The target is a carrier domain-containing protein from Paenibacillus: MISIRNQVEQFIYELMDRPPSAALHNRLVDNGFDSIMFIRLMVLIEKKYGIEIQDEFLIMENMSTIDEVVVFIQNYSQ

The starting design is a 76-residue minibinder: MSERERLRRRLEREEDESVLRRLERIIAKLEKRIERFLASGGGPDDRSLRKLIQYLEQYQGDYYIVAEELEEEEEQ

The predicted pose of the binder on its target:
Amino acid sequence: MISIRNQVEQFIYELMDRPPSAALHNRLVDNGFDSIMFIRLMVLIEKKYGIEIQDEFLIMENMSTIDEVVVFIQNYSQ
Amino acid sequence: MSERERLRRRLEREEDESVLRRLERIIAKLEKRIERFLASGGGPDDRSLRKLIQYLEQYQGDYYIVAEELEEEEEQ
Repeated sequence: MISIRNQVEQFIYELMDRPPSAALHNRLVDNGFDSIMFIRLMVLIEKKYGIEIQDEFLIMENMSTIDEVVVFIQNYSQ
Repeated sequence: MSERERLRRRLEREEDESVLRRLERIIAKLEKRIERFLASGGGPDDRSLRKLIQYLEQYQGDYYIVAEELEEEEEQ
């Protein structure tokens, strides 16, 4: 079973075309993330976990770090 | 073109279509929030209104970028 954090990081590496050996910054913008990549990330999460993320959480300023994304998924599934 | 490559391109189009549908919903909701703010007597200099307009403009731009990418994918 892959952890939620590892899955989120895998999606981020795929979206950024980065090798998984590169360390990720916790703040999404510090990795070079833009709003389109954020929406793509959210769509990937919806498909993986079978959830529908409310539009208010699709604004990167409301969920700006990998830690926040992971906590969001953990809390949504409960 | 191989079968694997055809499948990959189909998945990319379906993902971009999903992103476009989500952007359409976000844009519509932001437009309604701006309309309600203005209908309640809110002024154009309000900080909350300026943020809503900024987000609307950002998502509209994102929509056109993804729509253009999807159009190119369908031409491949």

The site has a hydrophobic middle, including the target's Ile36, Ile39, Leu58 and Ile59. Around it lie Ser35, Arg40 and the acidic Glu46, Glu52, Asp55 and Glu61. The binder covers this surface with two helices. All structures and binding effects described here are computed predictions, not laboratory measurements.

The first mutant, Q58F/V66I, alters the binder's second helix, where Gln58 rests against the target's Ser35 and Val66 against its Ile36. Predicted binding is greatly reduced. The binder can no longer be placed reliably on the target. Both new side chains are larger, so crowding is plausible, but either mutation could be responsible.

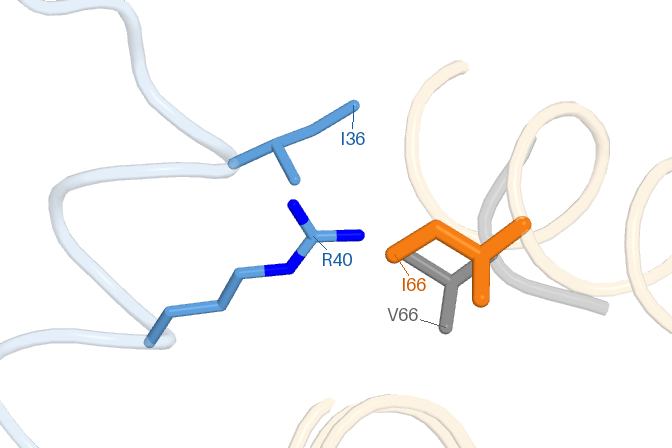
V66I beside the target's Ile36 and Arg40, with the old side chain in gray, the new one in orange and target residues in blue. Throughout, dashed lines are the polar contacts of just the one model drawn; the text follows the consensus of the predictions, so the two can differ.

V19L/Y59N changes both helices. The binder's Val19 touches the target's Ile39 and Arg40, while its Tyr59 meets the target's Ile39 and Ile59 and hydrogen bonds to the backbone of Leu58. The pair sharply reduces predicted binding. No dependable complex emerges, and the effect of enlarging one side chain cannot be separated from that of shrinking the other.

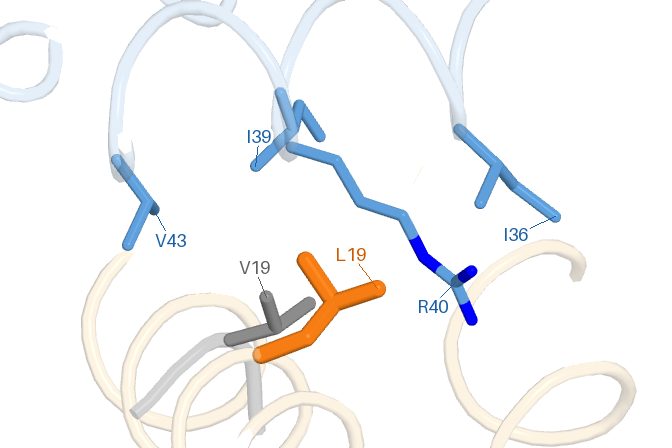
V19L with the target's Ile36, Ile39, Arg40 and Val43.

D62F replaces a second-helix aspartate that hydrogen bonds to the target's Ser35 and lies against its Ile36. Predicted binding is again much reduced, and the binder's position becomes uncertain. Phenylalanine cannot supply that hydrogen bond, and its ring may be too bulky for the space.

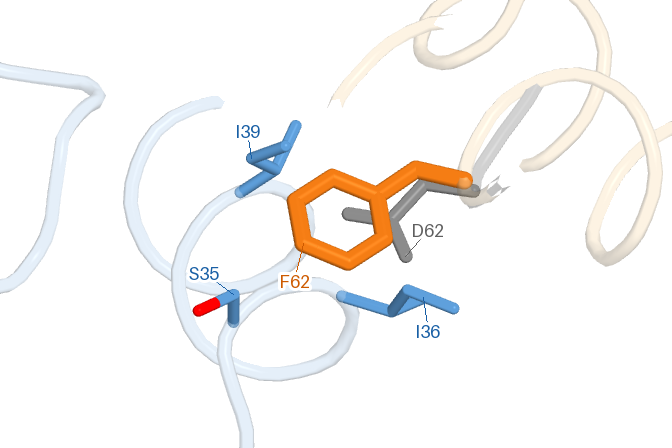
D62F near the target's Ser35, Ile36 and Ile39.

R22L acts on the first helix, where Arg22 forms a salt bridge with the target's Glu46, hydrogen bonds to its Ile53 backbone and touches its Leu58. Predicted binding is improved, making this the best design so far. Leucine settles among the target's Ile39, Met42, Val43 and Leu58, while the binder's Arg25 takes over both polar interactions. The gain probably comes from covering a hydrophobic patch without leaving the polar groups beside it unpaired.

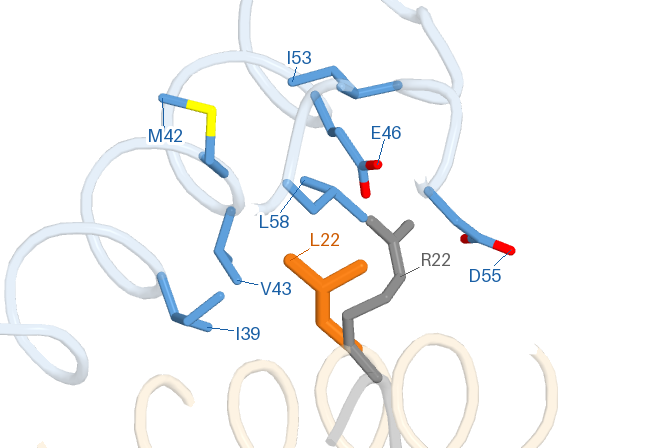
R22L among the target's Ile39, Met42, Val43, Glu46, Ile53 and Leu58.

With Leu22 in place, Q58E/D62G changes two binder residues facing the target's Ser35: Gln58, which touches it, and Asp62, which hydrogen bonds to it and also meets the neighboring Ile36. The result is reduced predicted binding. The new glutamate hydrogen bonds to Ser35, but the glycine hardly reaches Ile36. Lost packing and glycine's tendency to loosen helices could explain this, although the glutamate may contribute.

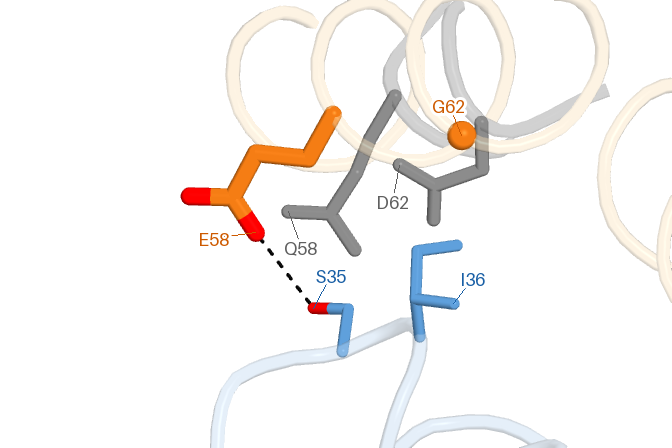
Q58E/D62G opposite the target's Ser35 and Ile36.

L22R/V66A exchanges the leucine that contacts the target's Ile39, Met42, Val43 and Leu58, along with the valine on its Ile36. Predicted binding is severely reduced, with no trustworthy bound arrangement. This mutant amounts to the starting design plus V66A. Since the starting design does dock, alanine seems to add a cost of its own, perhaps by being too short to cover Ile36.

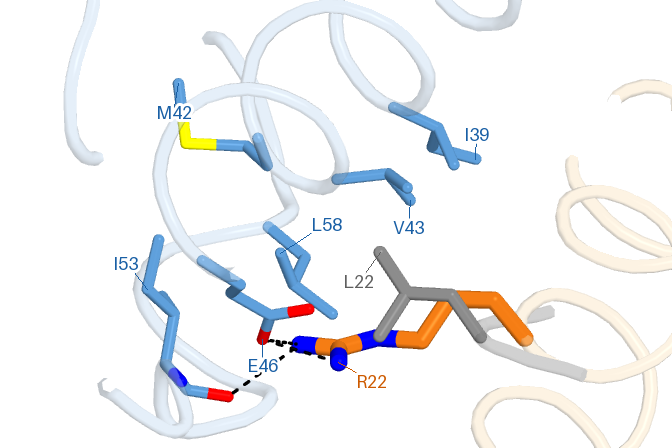
L22R with the target's Ile39, Met42, Val43, Glu46, Ile53 and Leu58.

L22I puts an isomer of leucine on that same hydrophobic patch. This reduces predicted binding. Isoleucine keeps the target's Ile39 and Leu58 but misses its Met42 and Val43. Shape evidently matters as well as hydrophobicity, since leucine branches farther from the backbone and appears to spread better across the patch.

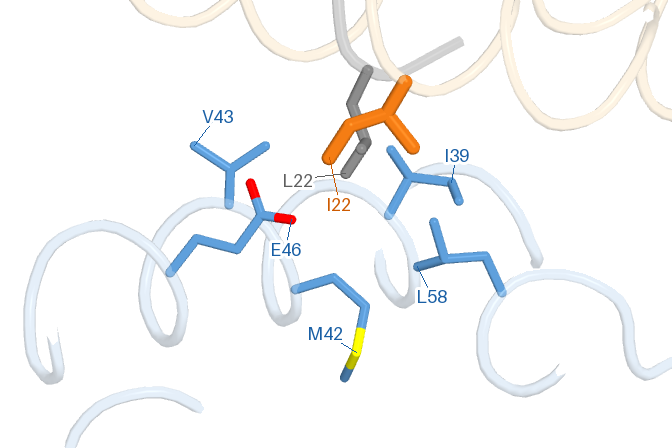
L22I facing the target's Ile39, Met42, Val43, Glu46 and Leu58.

Farther along the first helix, K29Y replaces a lysine that lies against the target's Asp55 and forms a salt bridge with it. Predicted binding improves, and the mutation is carried forward with R22L. Tyrosine stretches across the target's Asp55, Glu56 and Ile59, and the binder's Tyr59 gains a hydrogen bond to the target's Glu61. The ring's broad contact likely outweighs a salt bridge at the rim, where water weakens charge attraction.

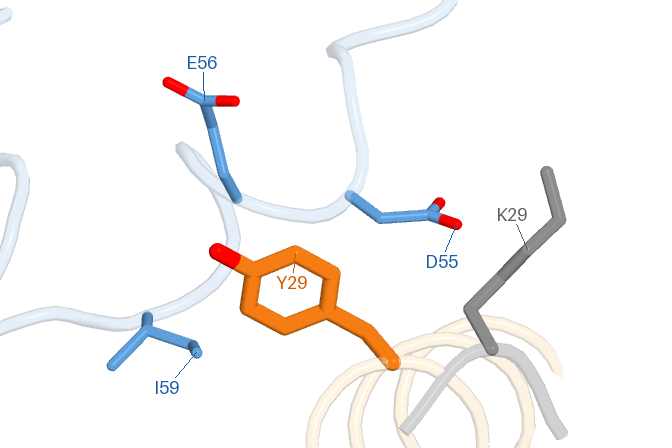
K29Y alongside the target's Asp55, Glu56 and Ile59.

Y55H swaps rings at a second-helix position that touches the target's Glu61. Predicted binding is essentially unchanged, so the mutation is not kept. Histidine meets Glu61 too, suggesting that this contact does not specifically require tyrosine.

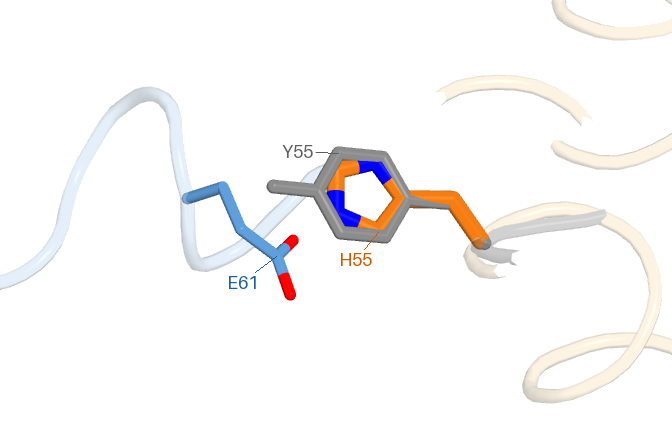
Y55H next to the target's Glu61.

D62E lengthens by one carbon the binder aspartate that engages the target's Ser35 and Ile36. Predicted binding is reduced. Glutamate preserves both contacts, but the binder's Ile65 leaves the target's Ile36, and its Glu69 loses a salt bridge to the target's Arg40. The longer side chain may nudge this end of the helix away, so a conservative mutation can have costs a turn or two distant.

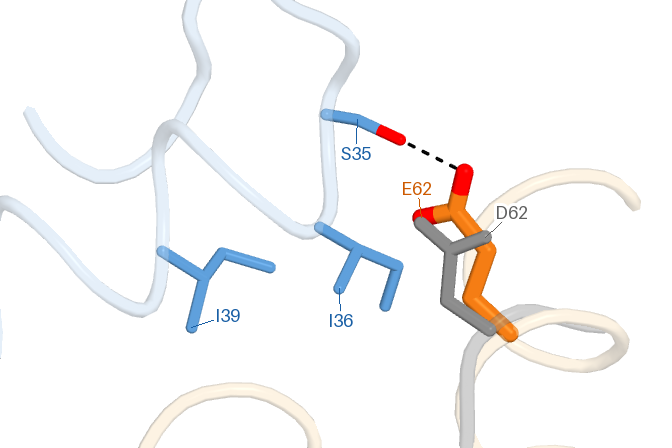
D62E with the target's Ser35, Ile36 and Ile39.

V19M/L30H changes two first-helix residues, the valine on the target's Ile39 and Arg40 and a leucine on its Ile59. Together they leave predicted binding about the same, and neither is retained. Methionine keeps the valine's partners, whereas histidine makes no lasting contact. New contacts from the binder's Glu15 and Gln58 may offset the poorer coverage of the target's Ile59.

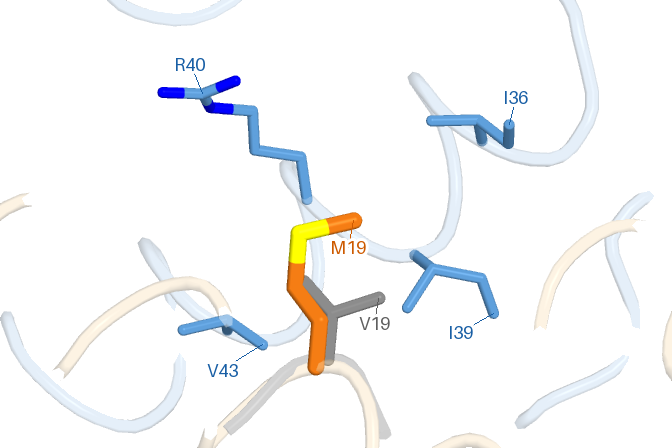
V19M near the target's Ile36, Ile39, Arg40 and Val43.

Y59N now appears alone. In the best design so far, this tyrosine touches the target's Ser35, Ile39 and Ile59 and hydrogen bonds to its Glu61 and Met60 backbone. Predicted binding is practically unchanged, and tyrosine stays. Asparagine has no stable target contact, but new hydrogen bonds from the binder's Ser18 and Tyr55 to the target's Lys47 and Glu61 may compensate. The earlier V19L/Y59N result may therefore reflect V19L, the combination, or a less tolerant starting design.

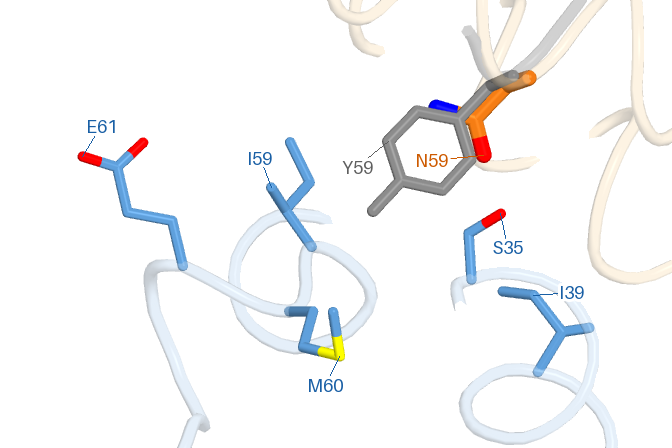
Y59N among the target's Ser35, Ile39, Ile59, Met60 and Glu61.

E15D/Y29R alters a first-helix glutamate with no regular target partner and the tyrosine spanning the target's Asp55, Glu56 and Ile59. This mutant shows reduced predicted binding. Aspartate forms a salt bridge with the target's Lys47, and arginine forms one with its Asp55 but misses Glu56 and Ile59. That fits the earlier preference for a ring over a positive charge at binder position 29, though E15D is not tested separately.

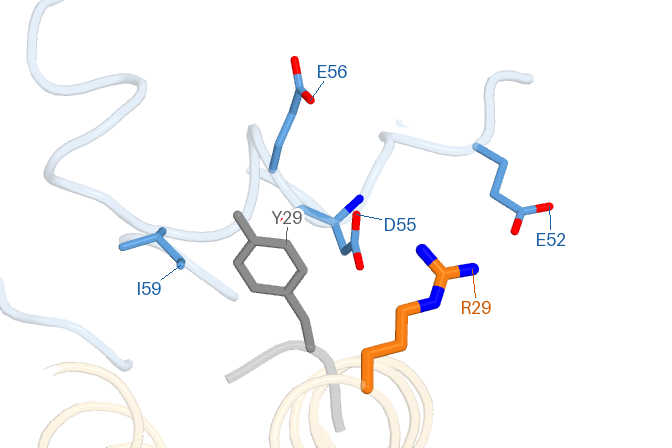
Y29R beside the target's Glu52, Asp55, Glu56 and Ile59.

R25F replaces the first-helix arginine that pairs with the target's Glu46, Glu52 and Asp55, hydrogen bonds to its Ile53 backbone and leans on its Leu58. A large reduction in predicted binding follows. Phenylalanine only grazes the target's Asp55 and Leu58. This acidic cluster probably needs the positive charge and hydrogen bond donors of arginine, neither of which the ring offers.

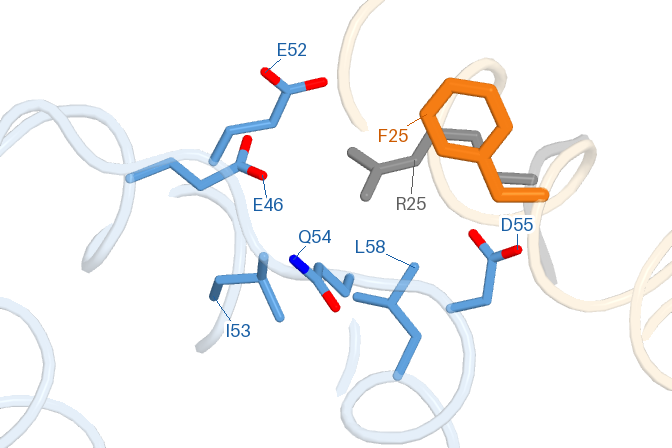
R25F with the target's Glu46, Glu52, Ile53, Asp55 and Leu58.

L11A/Y55Q combines a mutation at Leu11, a first-helix residue with no persistent target contact, with one at the tyrosine resting on the target's Glu61. Predicted binding is improved, and both mutations join the best design so far. Alanine also stays off the target, and glutamine merely brushes the target's Ile59 and Glu61. The contacts do not explain the gain, and neither mutation can be credited alone.

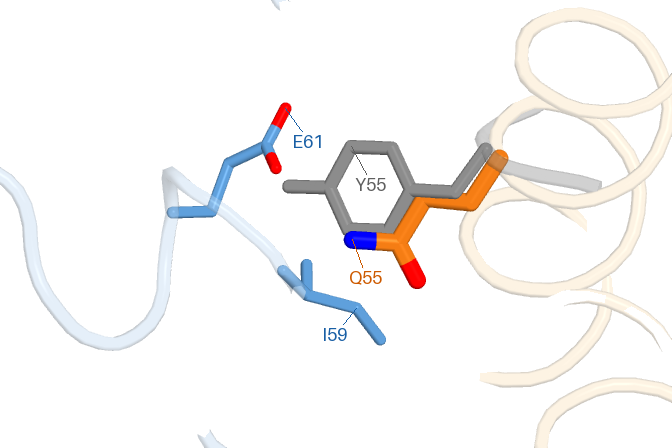
Y55Q near the target's Ile59 and Glu61.

S2T changes a loop serine at the binder's amino terminus that has no settled contact with the target. Predicted binding stays about level, and serine is retained. Threonine likewise finds no partner, as expected so far from the site.

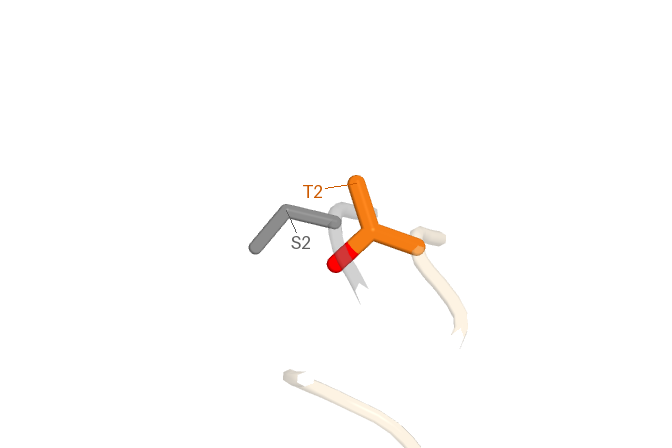
S2T, with no target residue close enough to be drawn.

K32R replaces a first-helix lysine that does not consistently reach the target. There is no appreciable change in predicted binding, so the mutation is dropped. Arginine does form a salt bridge with the target's Asp55, but that residue already pairs with the binder's Arg25, and another partner may add little.

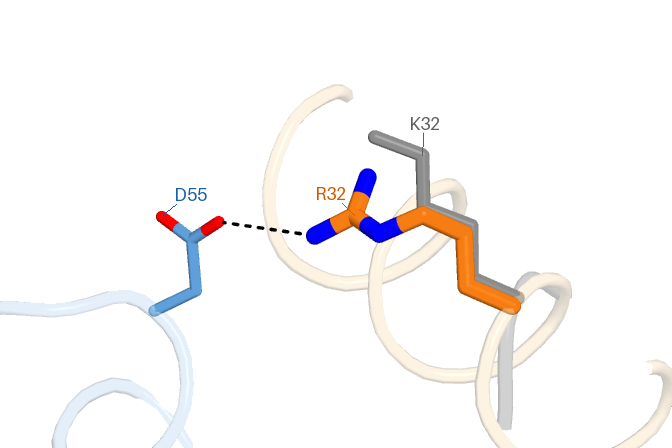
K32R beside the target's Asp55.

The best design overall carries L11A/R22L/K29Y/Y55Q, and its predicted binding is greatly improved over the start: MSERERLRRRAEREEDESVLRLLERIIAYLEKRIERFLASGGGPDDRSLRKLIQQLEQYQGDYYIVAEELEEEEEQ

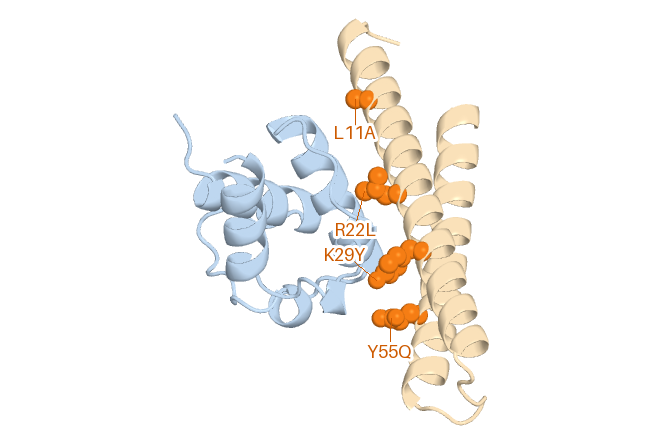
The final complex, with the target in pale blue, the binder in pale orange and the side chains that differ from the start as orange spheres.

Against this target, the predictions favor a first helix that matches each patch with its own chemistry. Leucine at binder position 22 covers the target's Ile39, Met42, Val43 and Leu58, arginine at 25 serves the acidic cluster, and tyrosine at 29 lies across the target's Asp55, Glu56 and Ile59. The binder's Val19, Leu23, Ile26 and Leu30 complete the hydrophobic face.

On the second helix, they favor a short aspartate at 62 for the target's Ser35 and, less certainly, valine at 66 for its Ile36. The binder's Asp16 and Glu69 both pair with the target's Arg40 in the model, though neither is varied. Binder positions 55 and 59 tolerate losing tyrosine once Leu22 and Tyr29 are present.

For predicted binding, the choices to avoid are phenylalanine at 25, bulkier residues at 62, isoleucine or arginine at 22, and probably glycine at 62, alanine at 66 or a positive charge at 29. Extra salt bridges at the rim appear to offer less than a well-fitted hydrophobic surface beside a single well-placed arginine.